Designing a nanobody against a Marispirochaeta response regulatory domain

How does a protein grip a surface that is both oily and charged? The target is a response regulatory domain-containing protein from Marispirochaeta, and its site mixes leucines and a phenylalanine with lysines, arginines and acidic residues. Covering nonpolar groups is generally favorable, but a polar group stripped of water needs a new partner.

The target sequence, possibly one domain of a larger protein: MNSEGQKVILVCDDEDLMRQVAGSILERAGYAVLHAAGGEEAVLTYQRKSPEVDLVLMDLSMPEESGLDVFRRLKACDAKVRVLFSSGFQNDERLETALREGALGFLQKPYTMDKMLRMVRKYV

The starting binder, a nanobody of 113 residues: QVQLVESGGGLVQPGRSLRLSCAASGYSISYLDMAWYRQAPGKQRELVASITSGGSTNYADSVKGRFTISRDNGKNTVYLQMNSLKPEDTAVYYCNVDNLDYWGQGTQVTVSS

This is the structural model for those sequences.
Amino acid sequence: MNSEGQKVILVCDDEDLMRQVAGSILERAGYAVLHAAGGEEAVLTYQRKSPEVDLVLMDLSMPEESGLDVFRRLKACDAKVRVLFSSGFQNDERLETALREGALGFLQKPYTMDKMLRMVRKYV
Amino acid sequence: QVQLVESGGGLVQPGRSLRLSCAASGYSISYLDMAWYRQAPGKQRELVASITSGGSTNYADSVKGRFTISRDNGKNTVYLQMNSLKPEDTAVYYCNVDNLDYWGQGTQVTVSS
């Protein structure tokens, strides 16, 4: 939660359009949004802002560093980090690993605005 | 994609029992948090019972002591045992995977004389 009382969502996705669309939907719903285009930016942003970050929306399939590896790095910074994953791959085998390692949930792309907002609201 | 198929609903007299089943396919429930919700005509969908992947359960106050949620990971199925049924329990009952926000199609339970 930021100084204005908004819940803060960090959106990590290497696909700029998808990240911007998700961010706009979340902002319209009253959330503050932080953006990261990849794992390194996500970790640095989380380290600077972590008391304020209520949820991380993490794309699982990023080319330079998978969302699962980023999650493990975030947990090393903050064991209580709250992560909701997304993926464009059907039956992504990493889903089970992510949940076993403490991820809150998983969004299969494509997902509707309503499904995204329901899942975010559940975990913020 | 996960599919959830509820079964076991029906028309029963007050005081009787039913057992609902939710068979999952497409993914193993062993790491999933599962729940039963219900929606009566003209009311909002409400949580009835939940069970975590670790087996911890939670119940709505209106069903405590009467309903029991359980899981059988080997059969990939979640159950709701409903004892001492009341007319107020009349609703469509939905199975839910909380982690994925997936819902079954629902099964009707009607408790009437």

The structures and binding effects described here, however plausible, are computed predictions and not measurements. Residues are numbered sequentially along each chain, without an antibody numbering scheme. Each variant is made from, and compared with, the best design so far, called the incumbent.

1. Do the binder edits Tyr27 to Trp, Asp98 to Leu and Asp101 to Thr together hurt binding? Yes, predicted binding suffers. In the incumbent, Tyr27 of the CDR1 loop rests on target Leu95, while Asp98 and Asp101 of CDR3 form salt bridges with target Lys122 and Arg118, respectively. The variant cannot be placed reliably on the target, and no single edit can be blamed. The starting design stays.

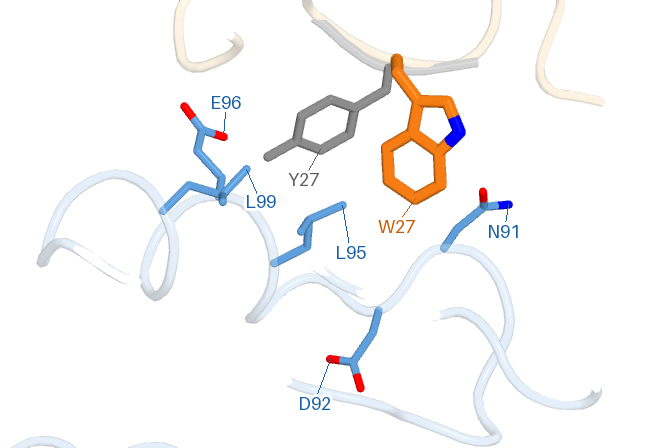
Tyr27 to Trp, laid onto the earlier pose near target Leu95 and Glu96, with the old side chain gray, the new one orange and target residues blue. Only one of the repeated predictions is pictured each time, with dashes for its possible hydrogen bonds; the description keeps to bonds found in a majority of the models.

2. Does Ser30 to Arg weaken or strengthen the association? It does neither in the prediction. Neither side chain at this CDR1 position keeps a steady contact with the target, so the added charge apparently finds no use. The edit is not kept.

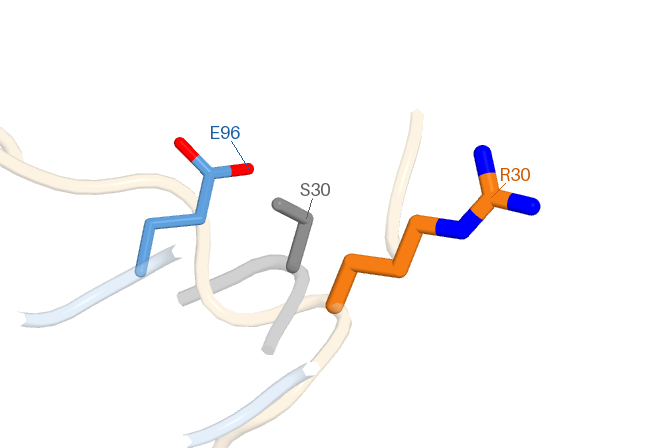
Ser30 to Arg, shown with target Glu96.

3. True or false: with Asp101 to Gln, the binder no longer binds as well as the incumbent? True, it is predicted to bind less well. Binder Asp101 pairs with target Arg118 and lies against Met119, whereas the variant has no dependable pose. Glutamine can form hydrogen bonds but is neutral and longer, suggesting that charge or fit matters beside this basic helix. Asp101 stays.

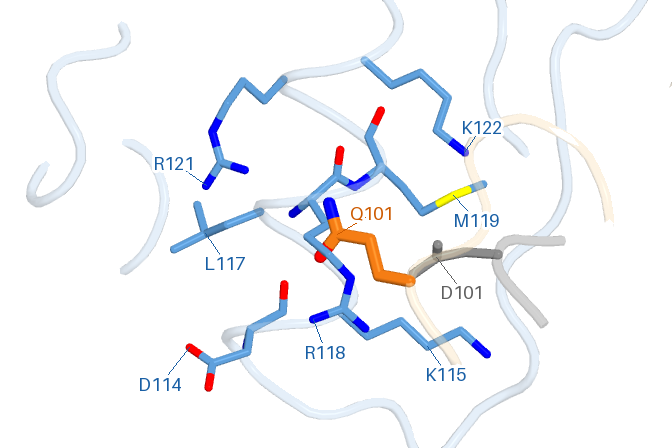
Asp101 to Gln, laid onto the earlier pose near target Lys115, Arg118 and Met119.

4. Does Leu32 to Trp sacrifice binding strength? Yes, a great deal of predicted strength is lost. Leu32, in CDR1, only grazes target Leu99, yet tryptophan leaves the binder's placement uncertain. So slight a contact does not explain the loss, though the large ring may crowd the interface or disturb the loop. Leu32 stays.

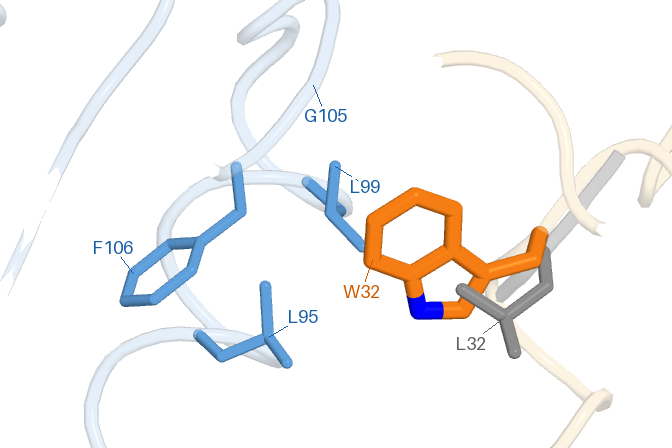
Leu32 to Trp, laid onto the earlier pose near target Leu95, Leu99 and Phe106.

5. Imagine a binder that differs from the incumbent only by Tyr27 to Leu. How would its affinity compare? Its predicted affinity is lower. The tyrosine leans on target Leu95, and with leucine no convincing arrangement emerges. Being nonpolar is apparently not enough here, so the starting design remains the incumbent.

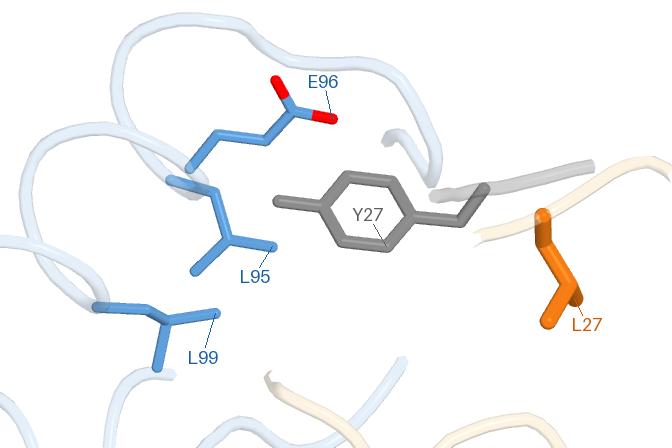
Tyr27 to Leu, shown with target Leu95, Glu96 and Leu99.

6. Do the CDR3 edits Asp98 to Ser, Leu100 to Ile and Tyr102 to Val hurt binding? No, they are predicted to help. Ser98 gives up the salt bridge and packing with target Lys122 but keeps its backbone hydrogen bond to that residue. Ile100 holds target Phe106 and lets go of Leu95, while position 102 has no lasting contact before or after. Elsewhere, binder Tyr27 reaches target Leu99, binder Tyr31 gains a hydrogen bond to target Glu96, and binder Asp101 leaves target Met119. The gain may come from how CDR1 settles, but no one edit can claim it. All three are carried forward.

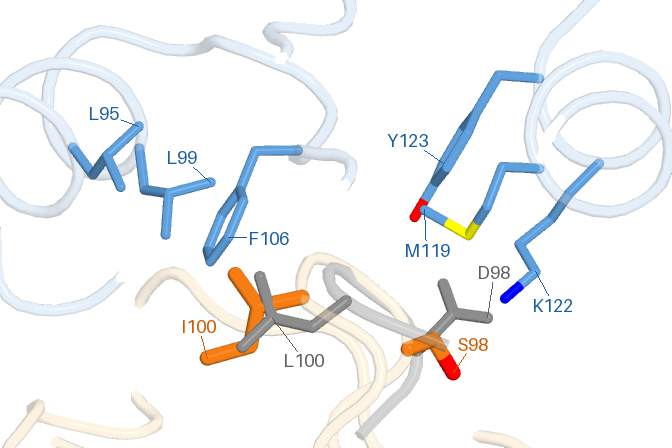
Asp98 to Ser and Leu100 to Ile, shown with target Leu95, Phe106 and Lys122.

7. In this new incumbent, does Tyr27 to Leu weaken or strengthen the association? It weakens the modelled association. Tyrosine now spans target Glu96 and Leu99, while leucine touches only Glu96. Having lost in both backgrounds, leucine plausibly lacks the reach this helix calls for. The edit is dropped.

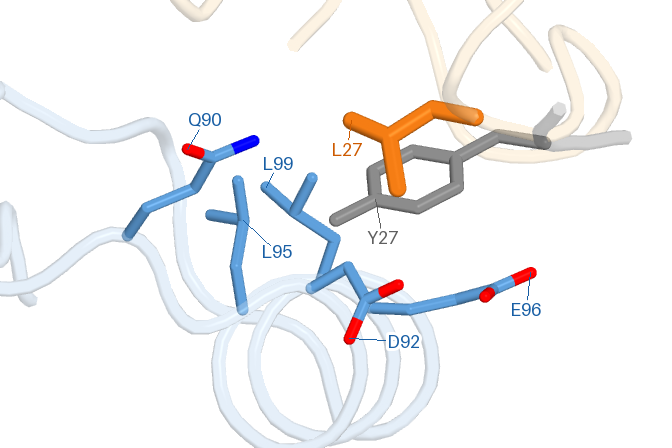
Tyr27 to Leu, shown with target Asp92, Leu95, Glu96 and Leu99.

8. True or false: with Tyr27 to Arg, the binder falls behind the incumbent? False, it is predicted to bind better. Position 27 trades its contacts with target Glu96 and Leu99 for packing against Leu95 and a hydrogen bond to the backbone of Asp92. Arginine's long nonpolar stem and polar tip seem suited to this meeting of helix and loop. Binder Ser30 also gains a hydrogen bond to target Arg100, and binder Asn99 and Ile100 settle against target Leu99 and Leu95, although binder Tyr31 loses its bond to Glu96. Arg27 is carried forward.

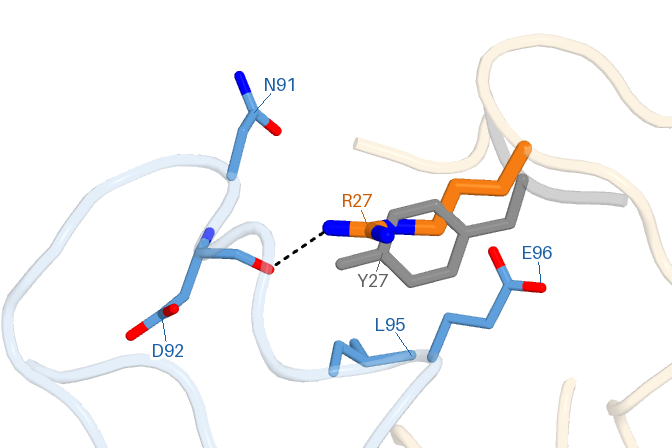
Tyr27 to Arg, with the old binder laid onto the new pose near target Asp92 and Leu95.

9. Does Ser98 to Trp sacrifice binding strength? Yes, the computed loss is large. Tryptophan keeps the backbone hydrogen bond to target Lys122 and adds packing there, and binder Asp101 gains a salt bridge to the same lysine. But binder Arg27 and Ser30 lose their hydrogen bonds to the target, and binder Asn99 slips off target Leu99. Bulk here seems to buy local contact at the expense of the wider fit. Ser98 stays.

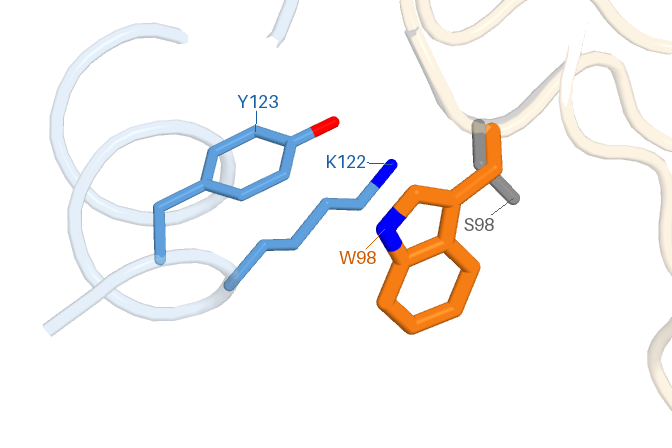
Ser98 to Trp, shown with target Lys122 and Tyr123.

10. Imagine changing only Ile100 to Leu, which restores the starting residue. How would affinity compare? It is predicted to be higher. Both isomers sit against target Leu95 and Phe106, but Leu100 adds a backbone hydrogen bond to target Lys115. Leucine branches farther from the main chain, which may let CDR3 seat more comfortably. Binder Arg27 loses its bond to target Asp92, so that bond appears dispensable. This variant becomes the incumbent.

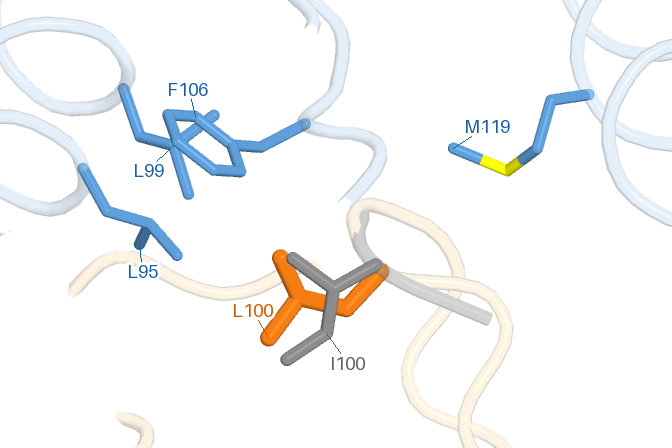
Ile100 to Leu, shown with target Leu95, Leu99 and Phe106.

11. Does Ser30 to Ala hurt binding? Yes, it hurts predicted binding badly. The serine forms a hydrogen bond with target Arg100, while alanine, lacking the hydroxyl, makes no steady contact. That bond is the likely reason. Arginine was tolerated here before the bond appeared, so a position's value seems to depend on the rest of the design. Ser30 stays.

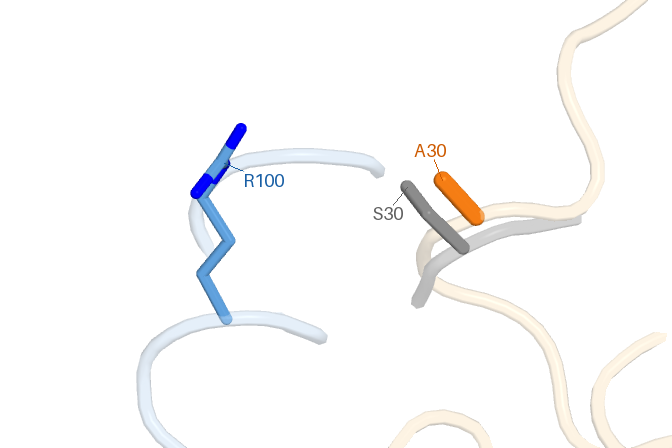
Ser30 to Ala, shown with target Arg100.

12. Does Leu100 to Phe weaken or strengthen the association? It is predicted to weaken it greatly. Phenylalanine keeps the contact with target Phe106 and the backbone bond to Lys115, but meets Leu99 instead of Leu95. Binder Arg27 also leaves Leu95 and bonds to the backbone of target Gln90. The ring may be too large to fit without uncovering Leu95. Leu100 stays.

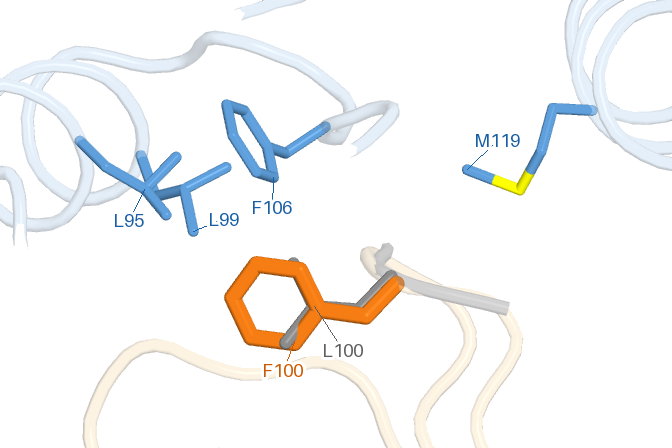
Leu100 to Phe, shown with target Leu95, Leu99 and Phe106.

13. True or false: with Tyr31 to Glu, Ser98 to Asp and Asn99 to Phe, the binder no longer matches the incumbent? True, it is expected to bind far less well. In the incumbent, Tyr31 covers target Glu96, Leu99 and Arg100, and the backbone of Ser98 bonds to target Lys122 and Tyr123. Binder Asn99 touches target Leu99 and bonds to the backbones of Leu104 and Phe106. The variant yields no trustworthy pose, and the effects of its edits cannot be separated. None is kept.

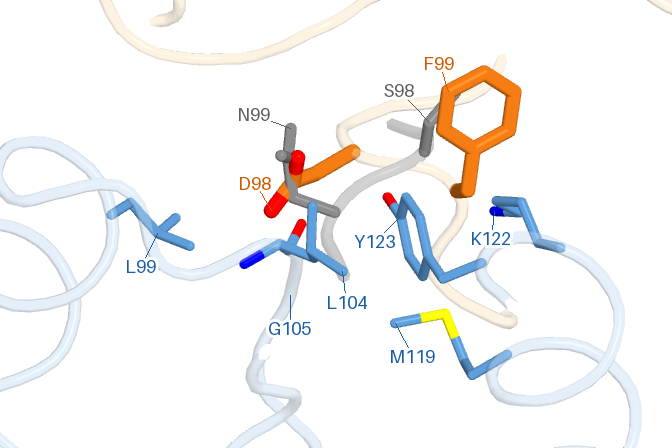
Asn99 to Phe and Ser98 to Asp, laid onto the earlier pose near target Leu99, Leu104 and Lys122.

14. Does Tyr31 to Leu sacrifice binding strength? Yes, predicted strength falls. Leucine at this CDR1 position still touches target Glu96, Leu99 and Arg100, and binder Arg27 even gains packing and a salt bridge with target Asp92. However, binder Ser30 loses its hydrogen bond to target Arg100, hinting that the tyrosine ring helps hold that pair together. Tyr31 stays.

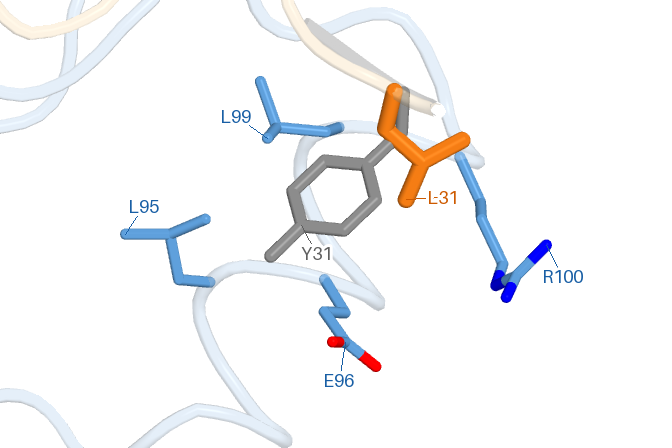
Tyr31 to Leu, shown with target Glu96, Leu99 and Arg100.

15. Imagine the incumbent with only Asn99 to His. How would its affinity compare? It is far lower in the prediction. The asparagine, in CDR3, lies against target Leu99 and bonds to the backbones of Leu104 and Phe106, whereas the variant's position on the target is unresolved. Backbone partners have little freedom to adjust, so histidine's larger ring probably cannot stand in for the compact amide. Asn99 stays.

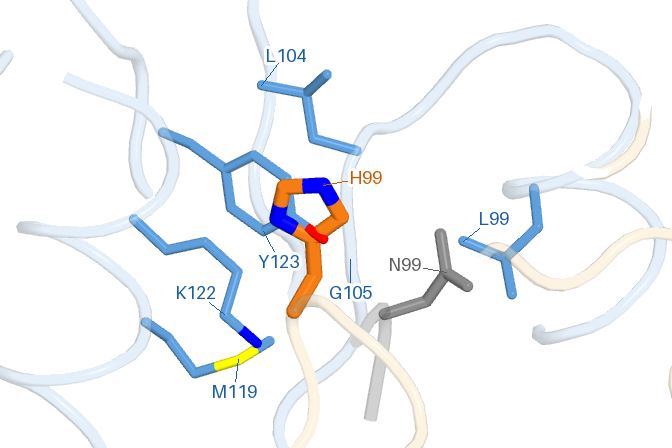
Asn99 to His, laid onto the earlier pose near target Leu99, Leu104 and Gly105.

16. Do Ser30 to Gly, Tyr31 to Glu and Leu32 to Phe together hurt binding? Yes, the predicted harm is severe. These CDR1 edits remove the hydroxyl that bonds to target Arg100, replace a ring with an acid near target Glu96, and enlarge the residue that brushes target Leu99. Any of them could contribute, and there is no reliable structure to decide among them. The incumbent stands.

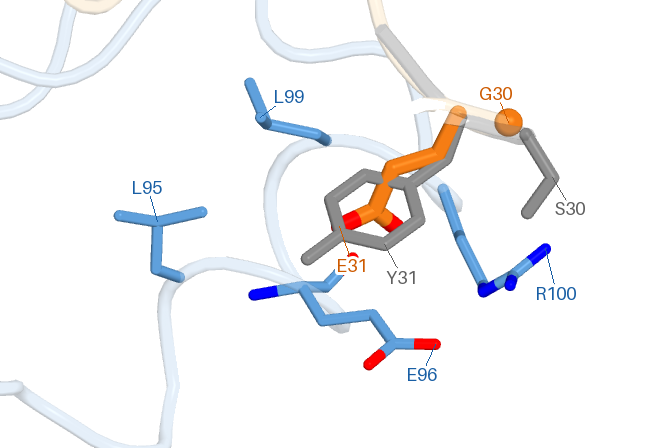
Tyr31 to Glu and Ser30 to Gly, laid onto the earlier pose near target Glu96, Leu99 and Arg100.

The best design overall is variant 10: QVQLVESGGGLVQPGRSLRLSCAASGRSISYLDMAWYRQAPGKQRELVASITSGGSTNYADSVKGRFTISRDNGKNTVYLQMNSLKPEDTAVYYCNVSNLDVWGQGTQVTVSS

It differs from the start by Tyr27 to Arg, Asp98 to Ser and Tyr102 to Val. It is predicted to bind far better than the start, with moderate confidence in the modelled interface.

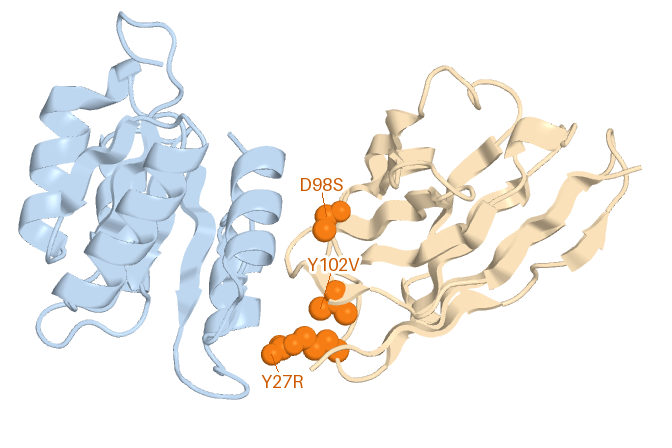
The whole final complex, with the target pale blue, the binder pale orange and the side chains that differ from the start as orange spheres.

What, then, does this target want from a binder? In CDR1, which meets the target helix bearing Leu95 and Arg100, the predictions favor a long, polar-tipped arginine at 27, a serine hydroxyl at 30 and a tyrosine ring at 31. In CDR3, they favor a compact asparagine at 99 to bond with the target backbone, leucine at 100 against target Leu95 and Phe106, and an acidic aspartate at 101 facing target Arg118. Position 98 works through its backbone, and a small serine suffices, although its benefit is never isolated from that of Val102.

The predictions disfavor leucine at binder positions 27 and 31, removing the hydroxyl at 30 once it has a partner, and glutamine at 101. They weigh heavily against the bulky rings tried at 32, 98, 99 and 100, and favor side chains that let both loops keep their contacts at once.